Researcher: The target is the IrrE N-terminal-like domain-containing protein from Microbacterium.

Target sequence: MQSKILKLYEMLDALGVSVEFVDLPPDDDGEYDHDTRVLKVQHDLLFRRYVSTLAHETCHAIYGDVKSKFGPVNAKQERRADEWAALFLIGLDDYRREEGRHDGHVDAMAIALNVTVDLIDAFRRILLRVGDTVYVAPKMGAGEFHARVEVA

Starting minibinder sequence: SLLDLAKEAQEIIKNHNSPAGKAAKKVVKQAIDVLDAIEKEGVDLPIGIAYYTYYNLQRAIEFAKAANDEVVLSALEKALKTLKDALERHRAR

Predicted complex (target, then binder):
Amino acid sequence: MQSKILKLYEMLDALGVSVEFVDLPPDDDGEYDHDTRVLKVQHDLLFRRYVSTLAHETCHAIYGDVKSKFGPVNAKQERRADEWAALFLIGLDDYRREEGRHDGHVDAMAIALNVTVDLIDAFRRILLRVGDTVYVAPKMGAGEFHARVEVA
Amino acid sequence: SLLDLAKEAQEIIKNHNSPAGKAAKKVVKQAIDVLDAIEKEGVDLPIGIAYYTYYNLQRAIEFAKAANDEVVLSALEKALKTLKDALERHRAR
């Protein structure tokens, strides 16, 4: 997990994104503003929320997402960010092991995998879409995106 | 204590005004502030700030290596070790 956090910061540096730890409104763990290239993180997050938020907002930076208050555009960006973060942070073998150990109970799996429940749900959506017999290996490419996975 | 070890790193570089030394002072100060917050309040480690400070220490180490500044490098490695140990202790809780 620590090496993945450091890779996220390397990606953000390469994209010219500055990171700030600030007081955000309640229930707001983080925000990315593409116009300023500032990634804000709620300063007092527990580890699972911190790492999940950092990966989620990094995806917005990679894609250059502009936040929208309107329906389907914003929902699509958020779904992509959760799916990207889930694939970046969660290994398939670790997921399968913890799913077996915890009988698929998402709260226990989230604790064991050190991520939020939202990322467990996102990982499941990916698996259901590609089937349980296919695991798409991360693309080997531009260095700092080693954990990026091609979805079939 | 981990705070005392980080303060030793600060002492090593306090009068070291090379480009690497100036950069190191900022990041070692950040590490001390993180460790001080933990020690004073018994509050949980500010995990996000701690990981970001750890990353910034690694970058400062690469700069000190490139500049061939062994005094600054020694101080930065000491600060990195203290913050690494603090992060490992938090994960063990």

Modeller: All structures and outcomes here are computed predictions, with nothing measured in a lab.

Researcher: What does R93Q do, at the binder's C-terminus?

Modeller: It is predicted to be neutral. Neither arginine nor glutamine keeps in touch with the target from this loop position, and the starting design remains the parent.

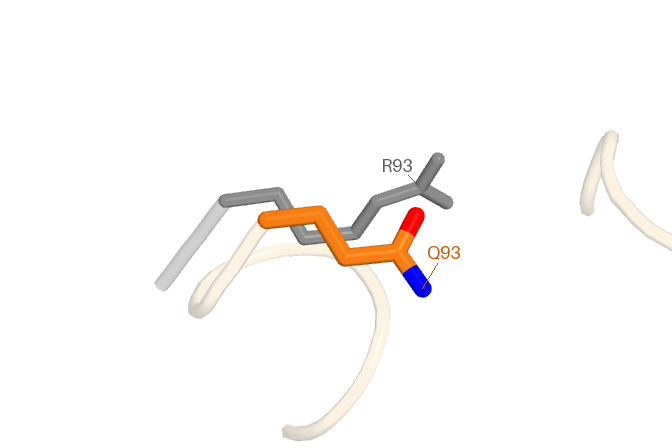
R93Q has no target residue near enough to draw; close-ups show the old side chain in gray, the new one in orange and target residues in blue. Only one of the repeated predictions is pictured each time, with dashes for its possible hydrogen bonds; the text follows the consensus of the predictions, so the two can differ.

Researcher: What about Y52F, in the binder's third helix?

Modeller: It ranks worse. Tyr52 rests against the target's Tyr9, Val19 and Phe21. Phenylalanine lacks only the hydroxyl, which suggests that group matters, but this candidate cannot be placed reliably on the target.

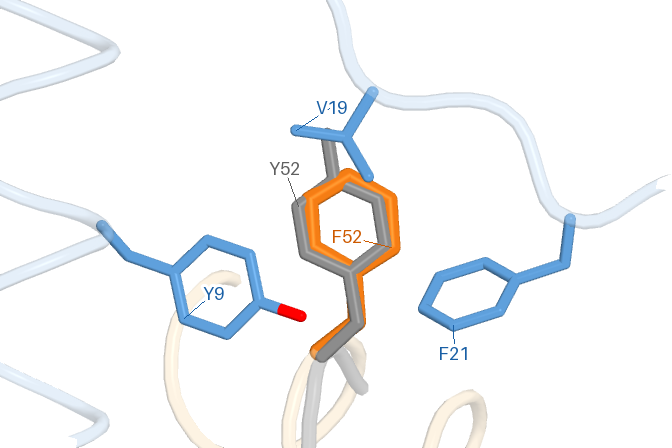
Y52F with target residues Tyr9, Val19 and Phe21.

Researcher: And Y55A, a turn further along?

Modeller: It is computed to be unfavorable. Tyr55 touches the target's Leu6, Tyr9, Glu10 and Asp13, and hydrogen-bonds to Asp13. The new pose is uncertain, but alanine is probably too small to cover that patch.

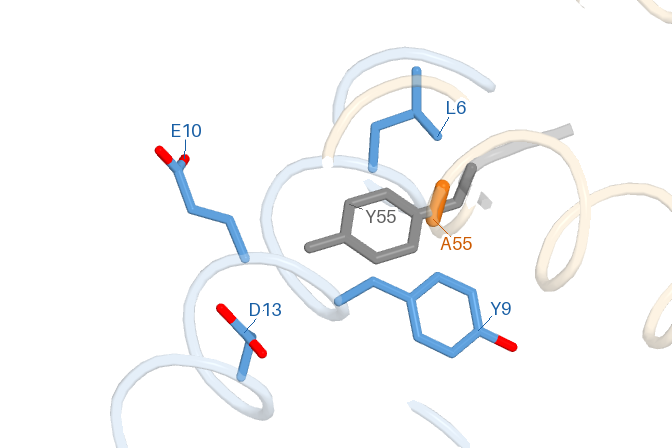
Y55A with target residues Leu6, Tyr9, Glu10 and Asp13.

Researcher: How does Y51L fare, on the same helix?

Modeller: Predicted affinity is much lower. Tyr51 sits among the target's Gln2, Ile5, Phe47 and Tyr50, whereas leucine gives no dependable arrangement. A hydrophobic side chain alone seems insufficient beside those aromatic rings.

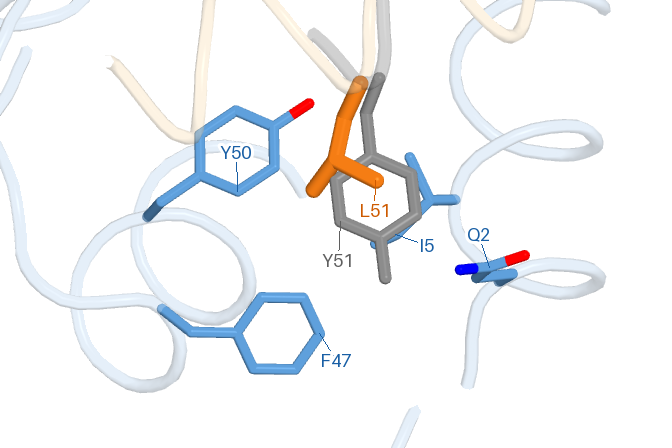
Y51L with target residues Gln2, Ile5, Phe47 and Tyr50.

Researcher: What happens with R59K, also in the third helix?

Modeller: It ranks far better and becomes the parent. Arg59 forms a salt bridge with the target's Asp13, while Lys59 keeps the positive charge but has no persistent partner on the target. The contacts do not explain the gain.

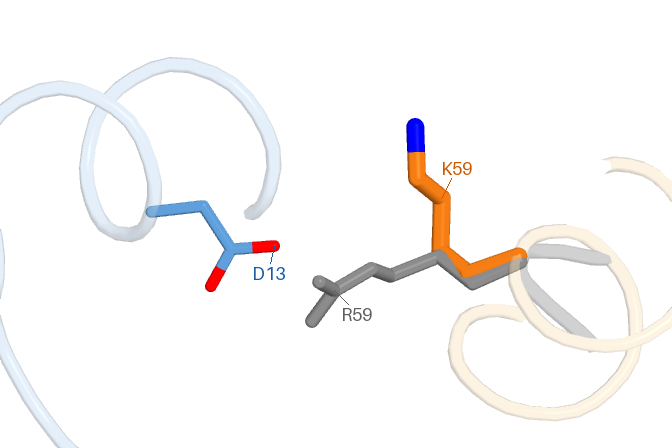
R59K with target residue Asp13.

Researcher: What does Y52F do on this parent?

Modeller: It is predicted to be strongly deleterious. Phe52 still meets the target's Tyr9 and Phe21 but loses Val19. The hydroxyl may supply the reach to Val19 or help position the ring.

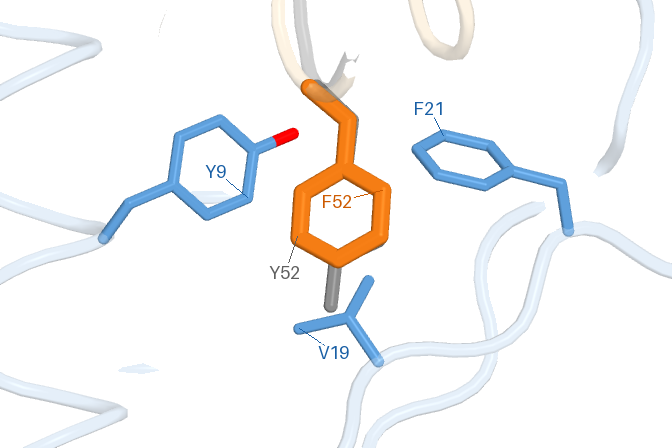
Y52F with target residues Tyr9, Val19 and Phe21.

Researcher: And Y52E?

Modeller: That candidate ranks far worse, and its placement is unclear. Glutamate offers oxygen atoms, but it removes the ring and brings a charge that probably suits the largely hydrophobic target patch of Tyr9, Val19 and Phe21 poorly.

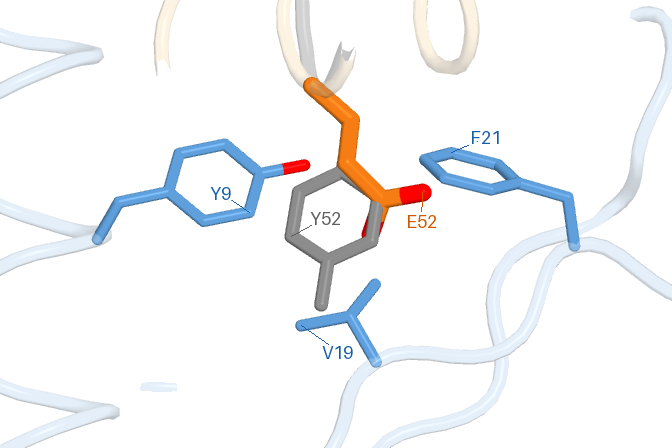
Y52E with target residues Tyr9, Val19 and Phe21.

Researcher: What about I47W, near the start of the third helix?

Modeller: It is predicted to impair binding. In this parent, Ile47 lies against the target's Leu46, Phe47 and Tyr50. Tryptophan retains only Phe47, although the binder's Tyr54 gains packing against the target's Gln2. The bulky indole may fit less well than a compact, branched side chain.

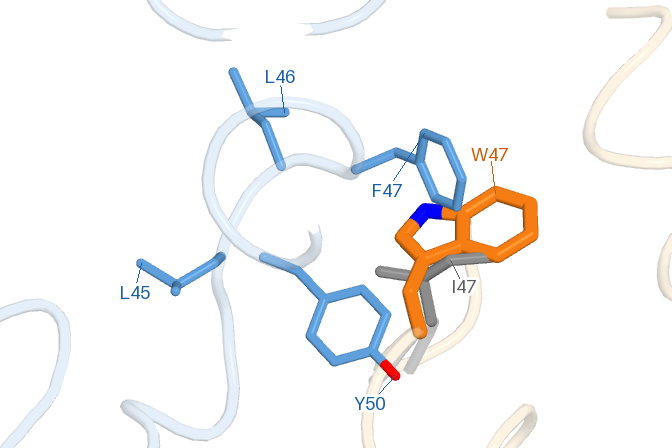
I47W with target residues Leu45, Leu46, Phe47 and Tyr50.

Researcher: How does Y51Q compare with the parent?

Modeller: It is computed to be highly unfavorable, and no trustworthy pose emerges. Glutamine can hydrogen-bond, but presumably cannot replace the broad ring surface that Tyr51 presents to the target's Gln2, Ile5, Phe47 and Tyr50.

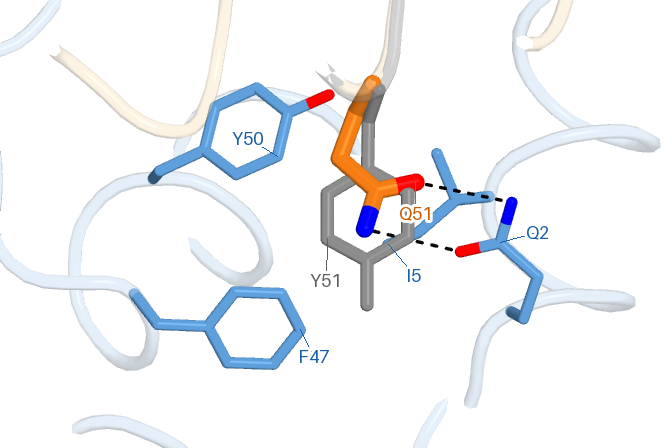
Y51Q with target residues Gln2, Ile5, Phe47 and Tyr50.

Researcher: And Y51R?

Modeller: Predicted affinity is again much lower, with the new contacts uncertain. Arginine is long and has a flat tip, but it is charged. With leucine and glutamine also ranking far worse, this site appears to need tyrosine's shape or aromatic character.

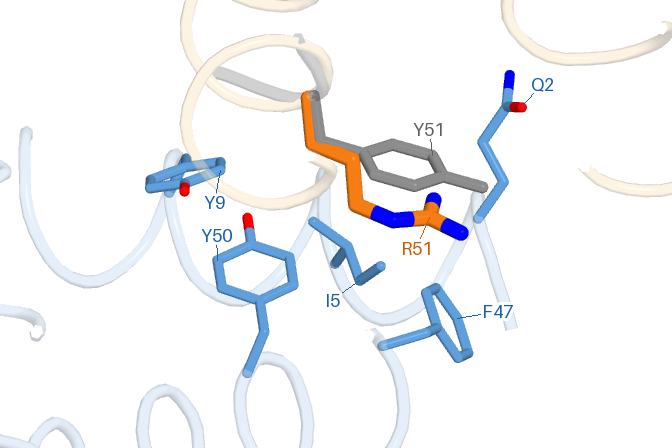
Y51R, overlaid on the parent's pose, with target residues Gln2, Ile5, Tyr9, Phe47 and Tyr50.

Researcher: What does Y55A do with the binder's Lys59 in place?

Modeller: It is predicted to impair binding severely. Ala55 reaches only the target's Tyr9, giving up Leu6, Glu10 and Asp13, including the hydrogen bond. Lys59 now forms a salt bridge with Asp13, which apparently cannot compensate.

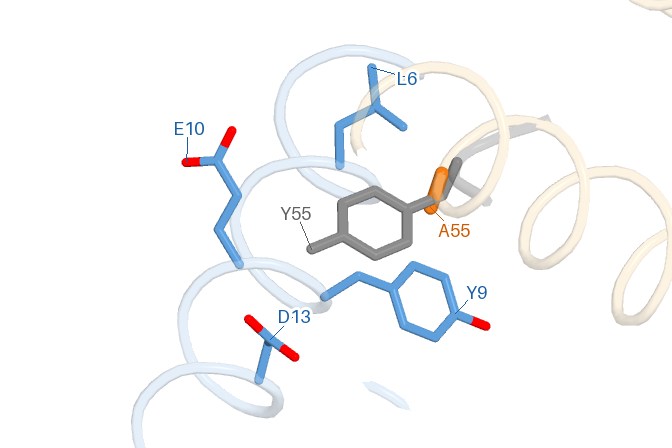
Y55A with target residues Leu6, Tyr9, Glu10 and Asp13.

Researcher: What about L45K, in the loop before the third helix?

Modeller: It is predicted to be strongly beneficial, so the parent now carries L45K+R59K. Leu45 has no lasting contact with the target, whereas Lys45 settles against Asp44 in a target loop. Meanwhile, the binder's Ile47 loses touch with the target's Tyr50. A positive charge near the acidic Asp44 plausibly helps, though the modelled contact is packing rather than a salt bridge.

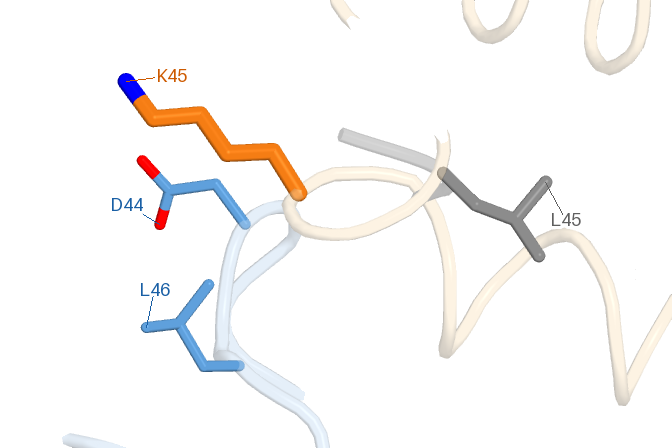
L45K, with the previous binder overlaid on the new pose, beside target residues Asp44 and Leu46.

Researcher: How does I47F fare?

Modeller: It ranks far worse. Like isoleucine, phenylalanine touches the target's Phe47, but the binder's Lys45 loses its contact with the target's Asp44. As with tryptophan, a ring may be awkward here, in this case perhaps displacing the neighboring binder loop.

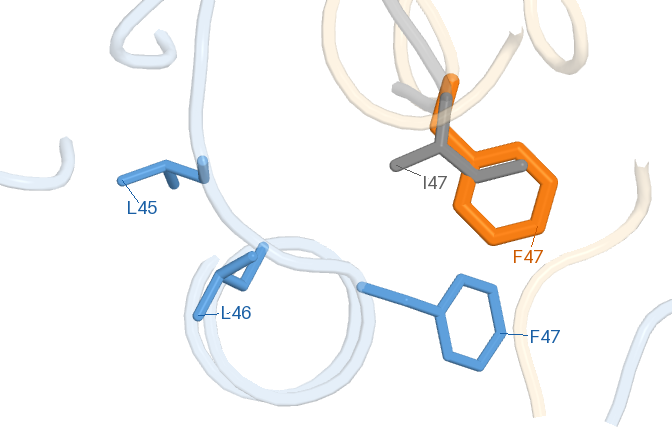
I47F with target residues Leu45, Leu46 and Phe47.

Researcher: And Y55A on the L45K+R59K parent?

Modeller: Predicted affinity is lower. Of tyrosine's partners on the target, alanine again keeps only Tyr9, and the binder's Lys59 again pairs with the target's Asp13. That salt bridge still seems an inadequate replacement for the ring and its hydrogen bond.

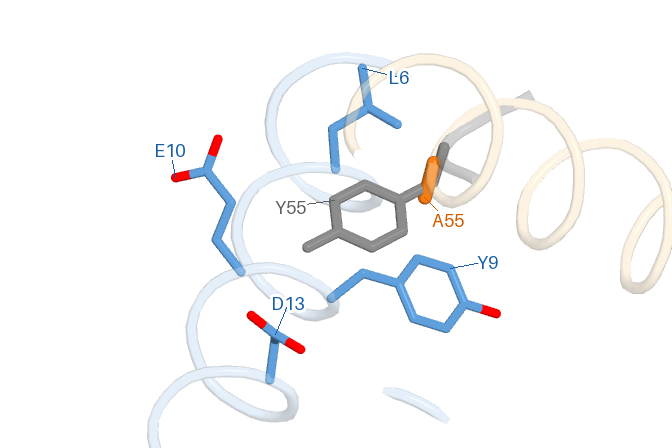
Y55A with target residues Leu6, Tyr9, Glu10 and Asp13.

Researcher: What does K45H do?

Modeller: This substitution is computed to be very unfavorable. Lys45 contacts the target's Asp44, but with histidine the binder's position is unresolved. Histidine is shorter and mostly uncharged at neutral pH, so, like leucine, it may lack the reach and charge that suit Asp44.

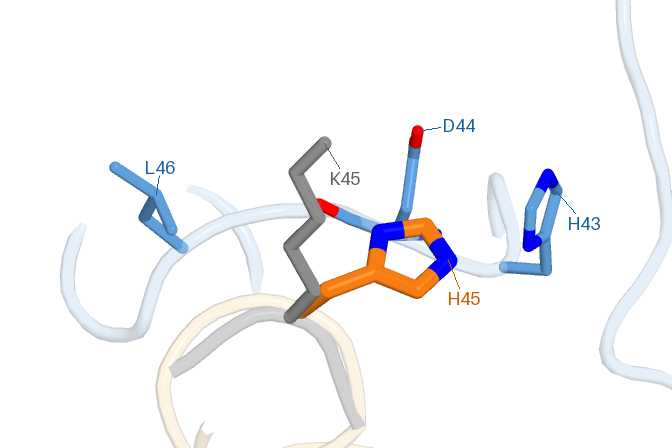
K45H, overlaid on the parent's pose, with target residues His43, Asp44 and Leu46.

Researcher: Which design is best overall?

Modeller: The one carrying L45K+R59K. It ranks far better than the start, and its interface is predicted with confidence.

Final sequence: SLLDLAKEAQEIIKNHNSPAGKAAKKVVKQAIDVLDAIEKEGVDKPIGIAYYTYYNLQKAIEFAKAANDEVVLSALEKALKTLKDALERHRAR

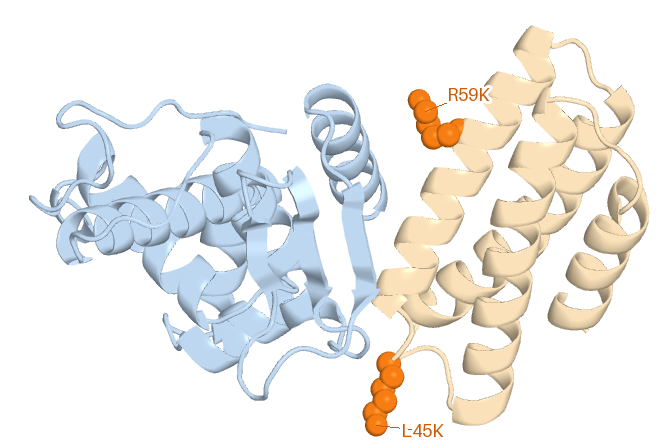
The final complex, with the target in pale blue, the binder in pale orange and the side chains from L45K+R59K as orange spheres.

Researcher: What does this target want from a binder?

Modeller: The predictions favor tyrosines along the binder's third helix. Tyr51 fits among the target's Gln2, Ile5, Phe47 and Tyr50, and Tyr52 meets the target's Tyr9, Val19 and Phe21. Tyr55 covers the target's Leu6, Tyr9, Glu10 and Asp13, hydrogen-bonding to the last.

Around that core, they favor a compact isoleucine at binder position 47 against the target's Phe47, and lysine at 45 beside the target's Asp44. Lysine is also preferred to arginine at binder position 59, for unclear reasons. The binder's Ile49 and Tyr54 touch the target's Phe21 and Leu6 respectively, and its Arg91 hydrogen-bonds to the target's Gln2, but no substitution tests their importance.

On the binder, the predictions argue against leucine, glutamine or arginine at 51, glutamate or even phenylalanine at 52, alanine at 55, bulky rings at 47, and leucine or histidine at 45.